Interviewer: The target is a DUF982 domain-containing protein from Rhizobium, possibly a single domain of it: MGSVINVGFSLIWETPVVIHKGDFCTRAIDGPREALRYLQRDFGRRSGQLYWSAVYSCMMALRYRSAPELARKYFIIACGSARIDVD

The starting binder is a nanobody: QVQLQESGGGLEQAGDSLRLSCAASGLTLNPFLMGWFRQAPGKEREFVAYIFNVDDIKYYTNSVKGRFTISRDNAKNTVYLQMNSLKPEDTAVYYCARDKRGDDSEERELNFYWGQGTQVTVSS

Predicted starting complex, target first:
């Protein structure tokens, strides 16, 4: 919760990223803030260009309200590179 | 030891074009994110354009889309901003920025190297 003060429009993705473990949905990430928290707290490998592109794109979205859908794209790519199953 | 130097600013008339350059000096890794920001008098610094090194995707603030183009030359450690169809509201000090890849252990905050800025003034 703690939804963004911006009433959740530019900081909420149109479609959340859903993280799976096997057949189970373990988490739904609904925007750059939750994506950044996941990257910083729950990611095993926190290194490499794909990881940091996801981190910086989320930070740009949160700081400057820029390109939240680009942050979503980089988050998905980072998850794929870390073999985290998402849809 | 990393220093960023903007150049190419100046006084232009509305409708004109201008190209800014930002060269890095010193030994640096290629950044993950490079960009241009600007600050008009009495306003907060705002982003103008940025580019990610991983896939050359570029993003622009709405007011400059279609008029400005960011590009980079990694061999020269230089980032460019081509500014076409200038408007008086583009008047600002323009700063280039690069992330501090590997030089900052704090992951929770956006940290950039910043240039000293170059003035762009557009008269009507």
């Amino acid at each position: 919760m703690g939804s963004v003060i911006n009433v959740g429009f530019s900081l909420i993705w149109e479609t959340p990223v859903v993280i799976h473990k096997g057949d189970f949905c373990t988490r739904a990430i609904d925007g750059p803030r939750e994506a950044l928290r996941y990257l910083q707290r729950d990611f095993g490998r926190r290194s490499g260009q794909l990881y940091w592109s996801a981190v910086y794109s989320c930070m740009m979205a949160l700081r400057y309200r820029s390109a939240p859908e680009l942050a979503r794209k980089y988050f998905i790519i980072a998850c794929g590179s870390a073999r985290i199953d998402v849809d | 030891q990393v220093q960023l130097q903007e150049s190419g600013g100046g006084l232009e008339q509305a409708g004109d074009s201008l190209r800014l350059s930002c060269a890095a000096s010193g030994l640096t890794l290629n950044p993950f994110l490079m960009g241009w920001f600007r600050q008009a008098p009495g306003k907060e610094r705002e982003f103008v354009a940025y580019i990610f090194n991983v896939d050359d995707i570029k993003y622009y603030t709405n007011s400059v889309k279609g008029r400005f183009t960011i590009s980079r030359d990694n061999a020269k450690n230089t980032v460019y901003l081509q500014m076409n169809s200038l408007k008086p509201e583009d008047t600002a000090v323009y700063y280039c920025a690069r992330d501090k890849r590997g030089d900052d252990s704090e992951e929770r905050e956006l940290n950039f190297y910043w240039g000293q800025g170059t003035q762009v003034t557009v008269s009507s």

Where do they meet?

Designer: On a largely helical target surface presenting Trp52, Tyr56, Met60, Tyr64, Leu70 and Tyr74, with Ser66 and Ala67 in a loop. The binder uses all three CDRs, plus framework Phe37 and Phe47. Numbering runs sequentially along each chain, not by an antibody scheme. The structures are models and the binding effects are predictions from scoring them, so nothing is measured.

Interviewer: Each round changes the parent, the best design so far. How do Asp55Glu and Ile57Leu fare?

Designer: In CDR2, Asp55 hydrogen-bonds to and rests against target Tyr74, while Ile57 touches target Leu70. The pair scores far below the parent, with no reliable binding position. Glutamate's extra length may upset the hydrogen bond, though either substitution could be responsible.

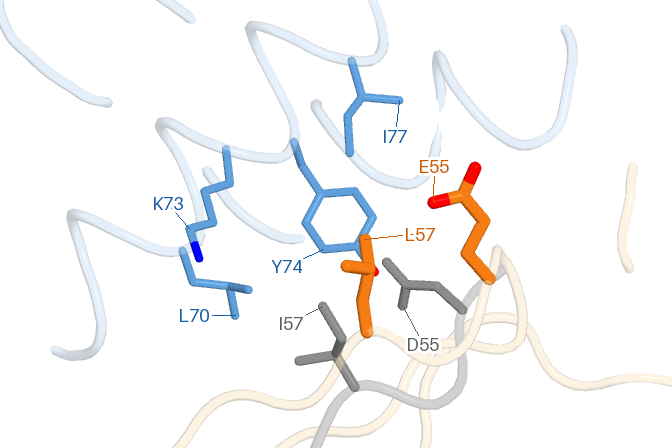
Asp55Glu and Ile57Leu beside target Leu70, Lys73 and Tyr74, with old side chains gray, new ones orange and target residues blue. Throughout, dashed lines are the polar contacts of just the one model drawn; the description keeps to bonds found in a majority of the models.

Interviewer: What about Tyr50Arg and Tyr59Pro, also in CDR2?

Designer: Tyr50 lies against target Met60 and hydrogen-bonds to target Ser66; Tyr59 covers target Ser66 and Ala67. This variant scores far below the parent and cannot be placed confidently. Losing both rings probably removes packing around the target's loop.

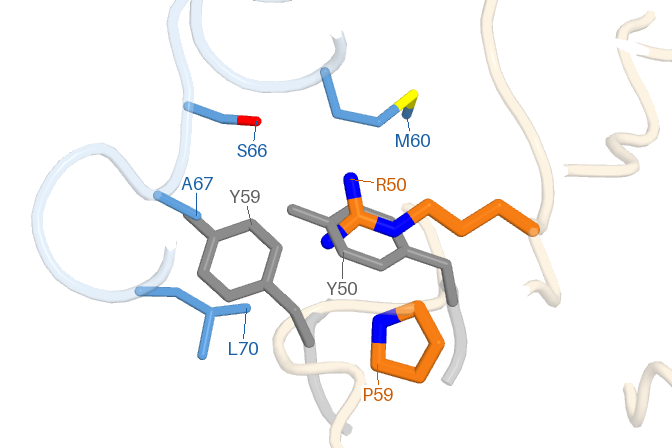
Tyr50Arg and Tyr59Pro near target Met60, Ser66 and Ala67.

Interviewer: And Tyr50Trp with Arg101Glu?

Designer: Tyr50 has those same contacts, while Arg101 in CDR3 has no consistent partner. The result scores below the parent, and its placement is uncertain. Tryptophan is still aromatic, but may be too bulky, and it lacks tyrosine's hydroxyl.

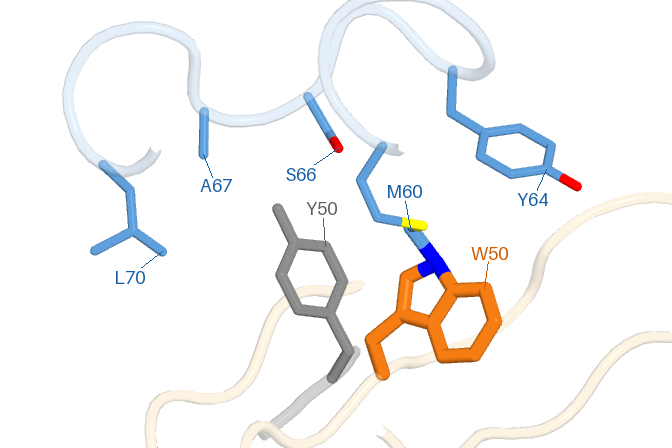
Tyr50Trp with target Met60, Tyr64 and Ser66.

Interviewer: What happens with Arg101Ser and Leu110Ile in CDR3?

Designer: Unlike Arg101, Leu110 is well surrounded, by target Tyr56, Met59, Met60, Arg63 and Tyr64. Together they score below the parent, without a dependable model of the complex. Isoleucine branches closer to the backbone and may fit that patch less well.

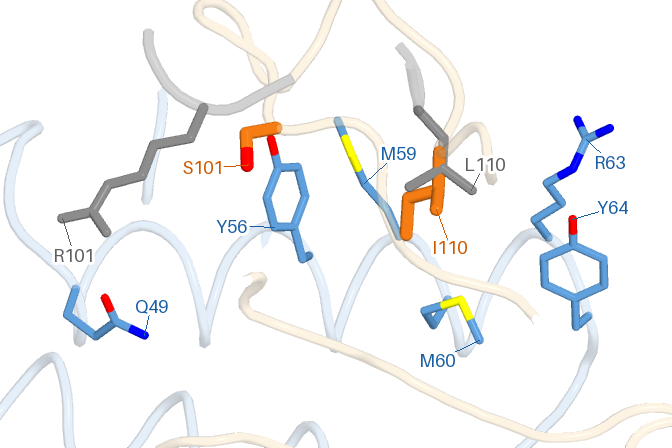
Arg101Ser and Leu110Ile with target Tyr56, Met59, Met60, Arg63 and Tyr64.

Interviewer: How about Tyr59Met and Lys100Glu?

Designer: Tyr59 sits on target Ser66 and Ala67, and Lys100 in CDR3 only grazes target Tyr56. This round scores far below the parent. The new contacts are unresolved, so either the lost ring or the reversed charge could matter.

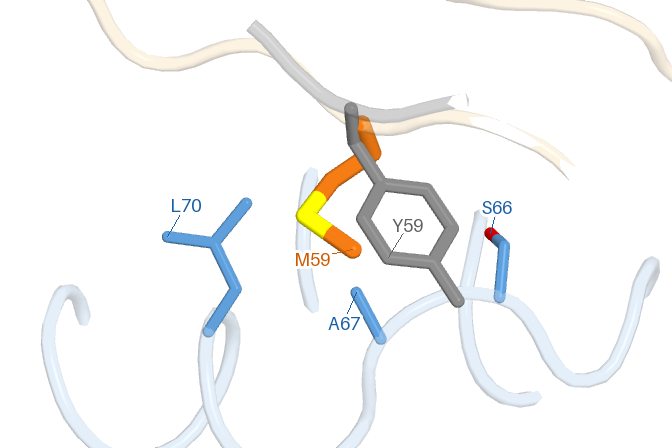
Tyr59Met beside target Ser66, Ala67 and Leu70.

Interviewer: And Tyr50Ala with Tyr59Val?

Designer: These replace the tyrosines that share target Ser66. The design scores below the parent and has no clear orientation on the target. The small side chains probably cannot reach the surface the rings cover.

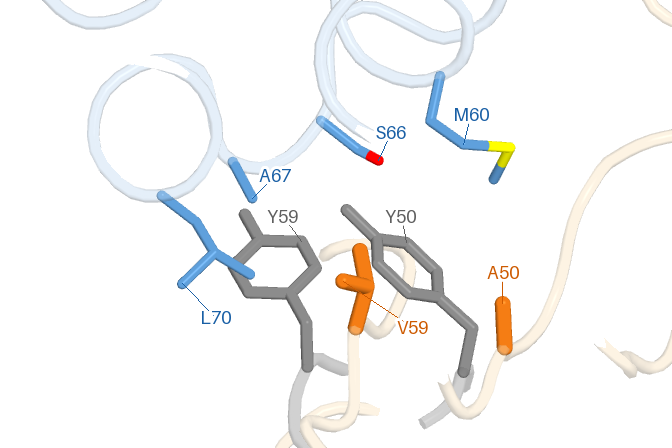
Tyr50Ala and Tyr59Val near target Met60, Ser66 and Ala67.

Interviewer: What do Phe32Trp and Asp99Tyr do?

Designer: Phe32 in CDR1 contacts target Gln49, Trp52 and Tyr56, and Asp99 in CDR3 meets that same tyrosine. They score far below the parent, with no trustworthy placement. Two larger side chains may crowd target Tyr56.

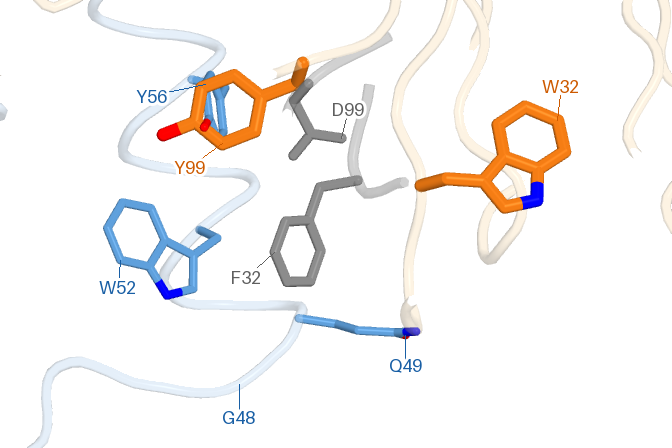
Phe32Trp and Asp99Tyr overlaid on the parent's pose, with target Gln49, Trp52 and Tyr56.

Interviewer: What about Leu33Arg and Asp99Asn?

Designer: Leu33 in CDR1 touches target Tyr56 and Met60, and Asp99 shares the former. This pair scores far below the parent, so the starting design stays. The geometry is uncertain, but burying arginine's charge on that hydrophobic patch could be costly.

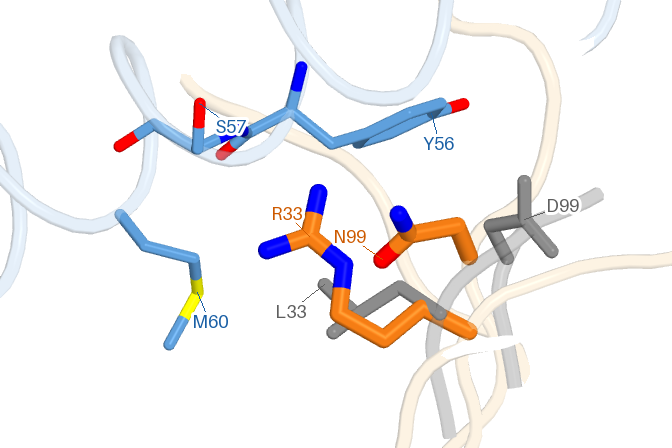
Leu33Arg and Asp99Asn overlaid on the parent's pose, with target Tyr56, Ser57 and Met60.

Interviewer: And Asp99Pro with Arg101Val?

Designer: Asp99 rests on target Tyr56, while Arg101 holds nothing steadily. This one scores above the parent and replaces it. Pro99 keeps the contact, and Val101 reaches target Trp52. Binder Asn30 and Asn53 gain hydrogen bonds to target Gln49, and binder Val54 meets target Leu50, though binder Leu33 leaves target Met60. Nonpolar side chains plausibly suit the target's rings better than charged ones, but neither substitution can be credited alone.

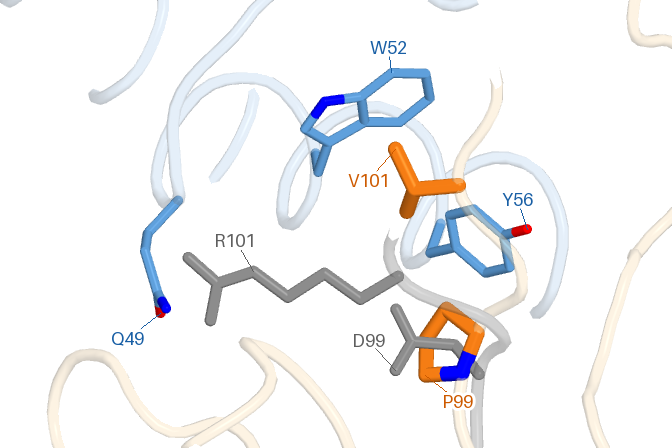
Asp99Pro and Arg101Val beside target Gln49, Trp52 and Tyr56.

Interviewer: How do Phe32Pro and Val54Leu fare?

Designer: Phe32 now touches target Gln49, Trp52, Ser53 and Tyr56. Val54 in CDR2 contacts target Gln49, Leu50 and Tyr74, with a backbone hydrogen bond to that tyrosine. The variant scores above the parent, and both substitutions carry forward. Pro32 retains target Gln49, Trp52 and Tyr56; Leu54 retains target Leu50 and Tyr74, without the hydrogen bond. Elsewhere, binder Leu33 regains target Met60, while binder Ile57 loses target Lys73 and Tyr74. With contacts both gained and lost, the reason is unclear.

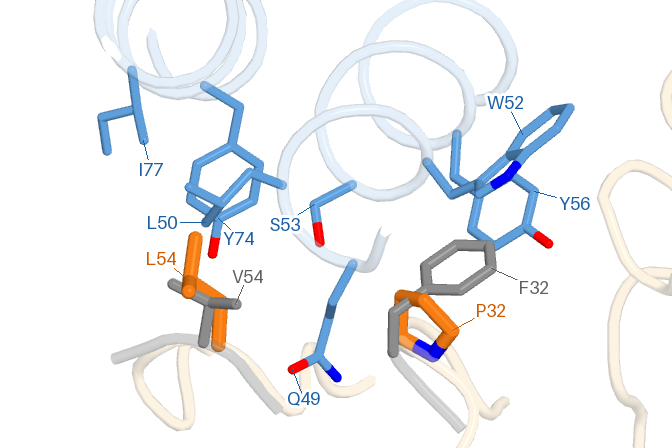
Phe32Pro and Val54Leu with target Leu50, Trp52, Tyr56 and Tyr74.

Interviewer: What happens with Tyr50Ser and Asp55Asn?

Designer: Tyr50 still meets target Met60 and Ser66. Asp55 now forms a salt bridge with target Lys73, besides its hydrogen bond to target Tyr74. The pair scores far below the parent and cannot be positioned reliably. Serine removes the ring and asparagine the charge, and both losses may count.

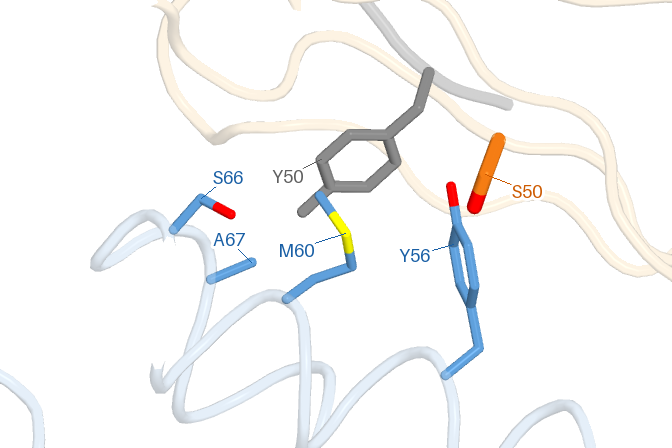
Tyr50Ser near target Tyr56, Met60 and Ser66.

Interviewer: And Tyr59Asp with Arg108His?

Designer: Tyr59 covers target Ser66 and Ala67, while Arg108 in CDR3 brushes target Gln40 and Met59. This design scores far below the parent, its contacts unresolved. A short, charged aspartate is probably a poor stand-in for a broad ring.

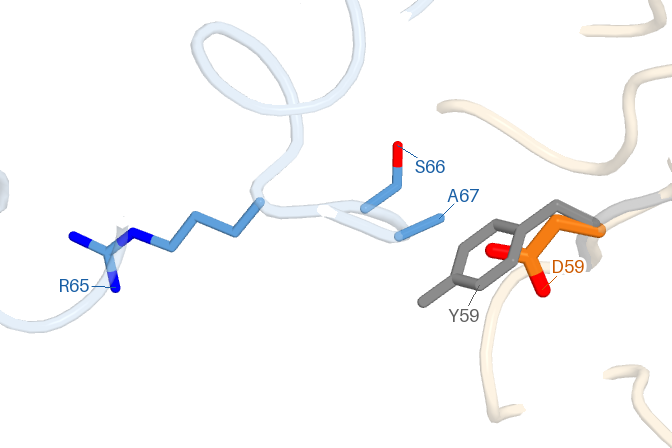
Tyr59Asp overlaid on the parent's pose, with target Arg65, Ser66 and Ala67.

Interviewer: What about Leu33Phe and Tyr50Asp?

Designer: Both old residues touch target Met60, with Leu33 also on target Tyr56 and Tyr50 bonded to target Ser66. The round scores far below the parent. Phe33 keeps leucine's partners, but Asp50 hardly reaches the target and loses the hydrogen bond. That points toward position 50, without isolating it.

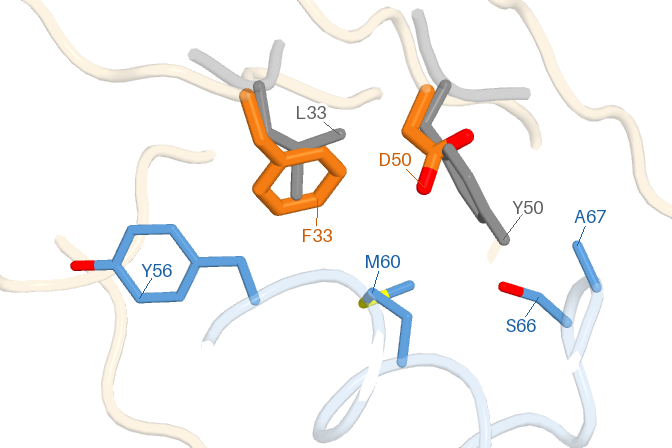
Leu33Phe and Tyr50Asp beside target Tyr56, Met60 and Ser66.

Interviewer: How about Ile57Ala and Glu107Asp?

Designer: Ile57 contacts target Leu70, and Glu107 in CDR3 has no stable partner at this stage. Scoring above the parent, this variant takes its place. Ala57 still touches target Leu70, Asp107 remains unengaged, and binder Pro32 loses target Gln49. The contacts do not explain the gain, though position 57 seems not to need bulk.

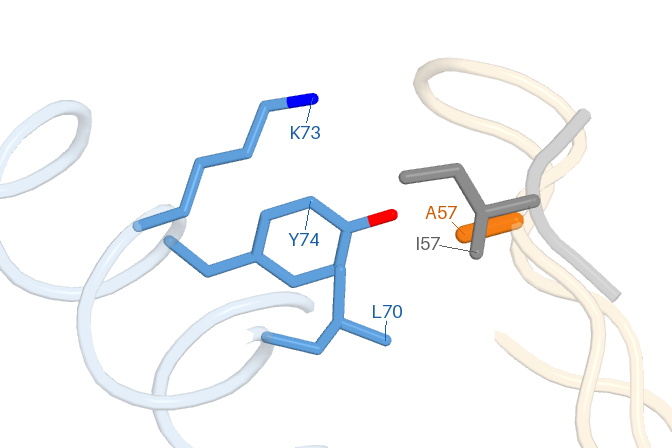
Ile57Ala with target Leu70, Lys73 and Tyr74.

Interviewer: What do Asn30Asp, Leu33Met and Asn53Phe do together?

Designer: Asn30 in CDR1 and Asn53 in CDR2 now only skim target Gln49, while Leu33 lies on target Tyr56 and Met60. The trio scores above the parent and is kept. Asp30 and Phe53 stay peripheral, and Met33 retains only target Met60. Binder Pro31 gains a backbone hydrogen bond to target Gln49, and binder Pro32 meets target Ser53, so CDR1 may sit more snugly.

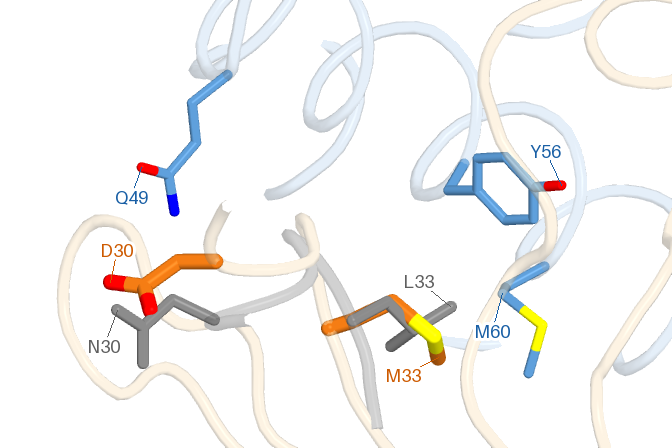
Leu33Met and Asn30Asp near target Gln49, Tyr56 and Met60.

Interviewer: And Glu106Ser with Phe112Gln, in CDR3?

Designer: Glu106 has no regular partner, and Phe112 lightly touches target Tyr56 and Met60. They score below the parent and are dropped. Ser106 grazes target Met59, Gln112 makes no lasting contact, and binder Pro31 loses its bond to target Gln49. The phenylalanine may help support the binding loops.

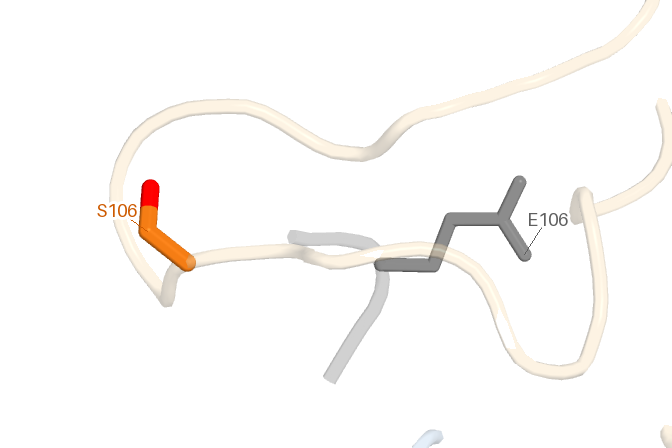
Glu106Ser with the parent overlaid on the variant's pose, and no target residue close enough to draw.

Interviewer: Which design is best overall?

Designer: The one carrying Asn30Asp, Phe32Pro, Leu33Met, Asn53Phe, Val54Leu, Ile57Ala, Asp99Pro, Arg101Val and Glu107Asp. It scores far above the start, with a confidently predicted interface. Its sequence is: QVQLQESGGGLEQAGDSLRLSCAASGLTLDPPMMGWFRQAPGKEREFVAYIFFLDDAKYYTNSVKGRFTISRDNAKNTVYLQMNSLKPEDTAVYYCARPKVGDDSEDRELNFYWGQGTQVTVSS

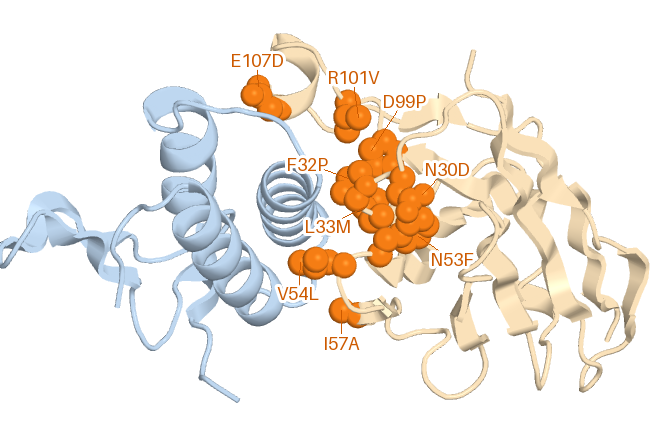
The whole final complex, target pale blue and binder pale orange, with side chains that differ from the start as orange spheres.

Interviewer: So what does this target want from a binder?

Designer: The substitutions come in groups, so individual preferences are inferences. In CDR2, the predictions favor Tyr50 against target Met60 and Ser66, Tyr59 on that same serine, and a short acid, Asp55, pairing with target Lys73 and Tyr74. Every variant replacing one of these scores below its parent.

They also favor nonpolar cover for the helices: compact Pro32, Pro99 and Val101 around target Trp52 and Tyr56, flexible Met33 on target Met60, Leu54 on target Leu50 and Tyr74, and small Ala57 on target Leu70. Binder Leu110 spans target Tyr56, Met59, Met60 and Arg63. Binder Phe37, Phe47 and Phe52 add aromatic packing, and binder Asp104 forms a salt bridge with target Arg46, though no round tests those four.

The predictions argue against replacing the binder's Tyr50 or Tyr59, lengthening or neutralizing its Asp55, putting a charge at 33, or enlarging 32 and 99 together. Even conservative swaps, such as isoleucine at 110, call for caution.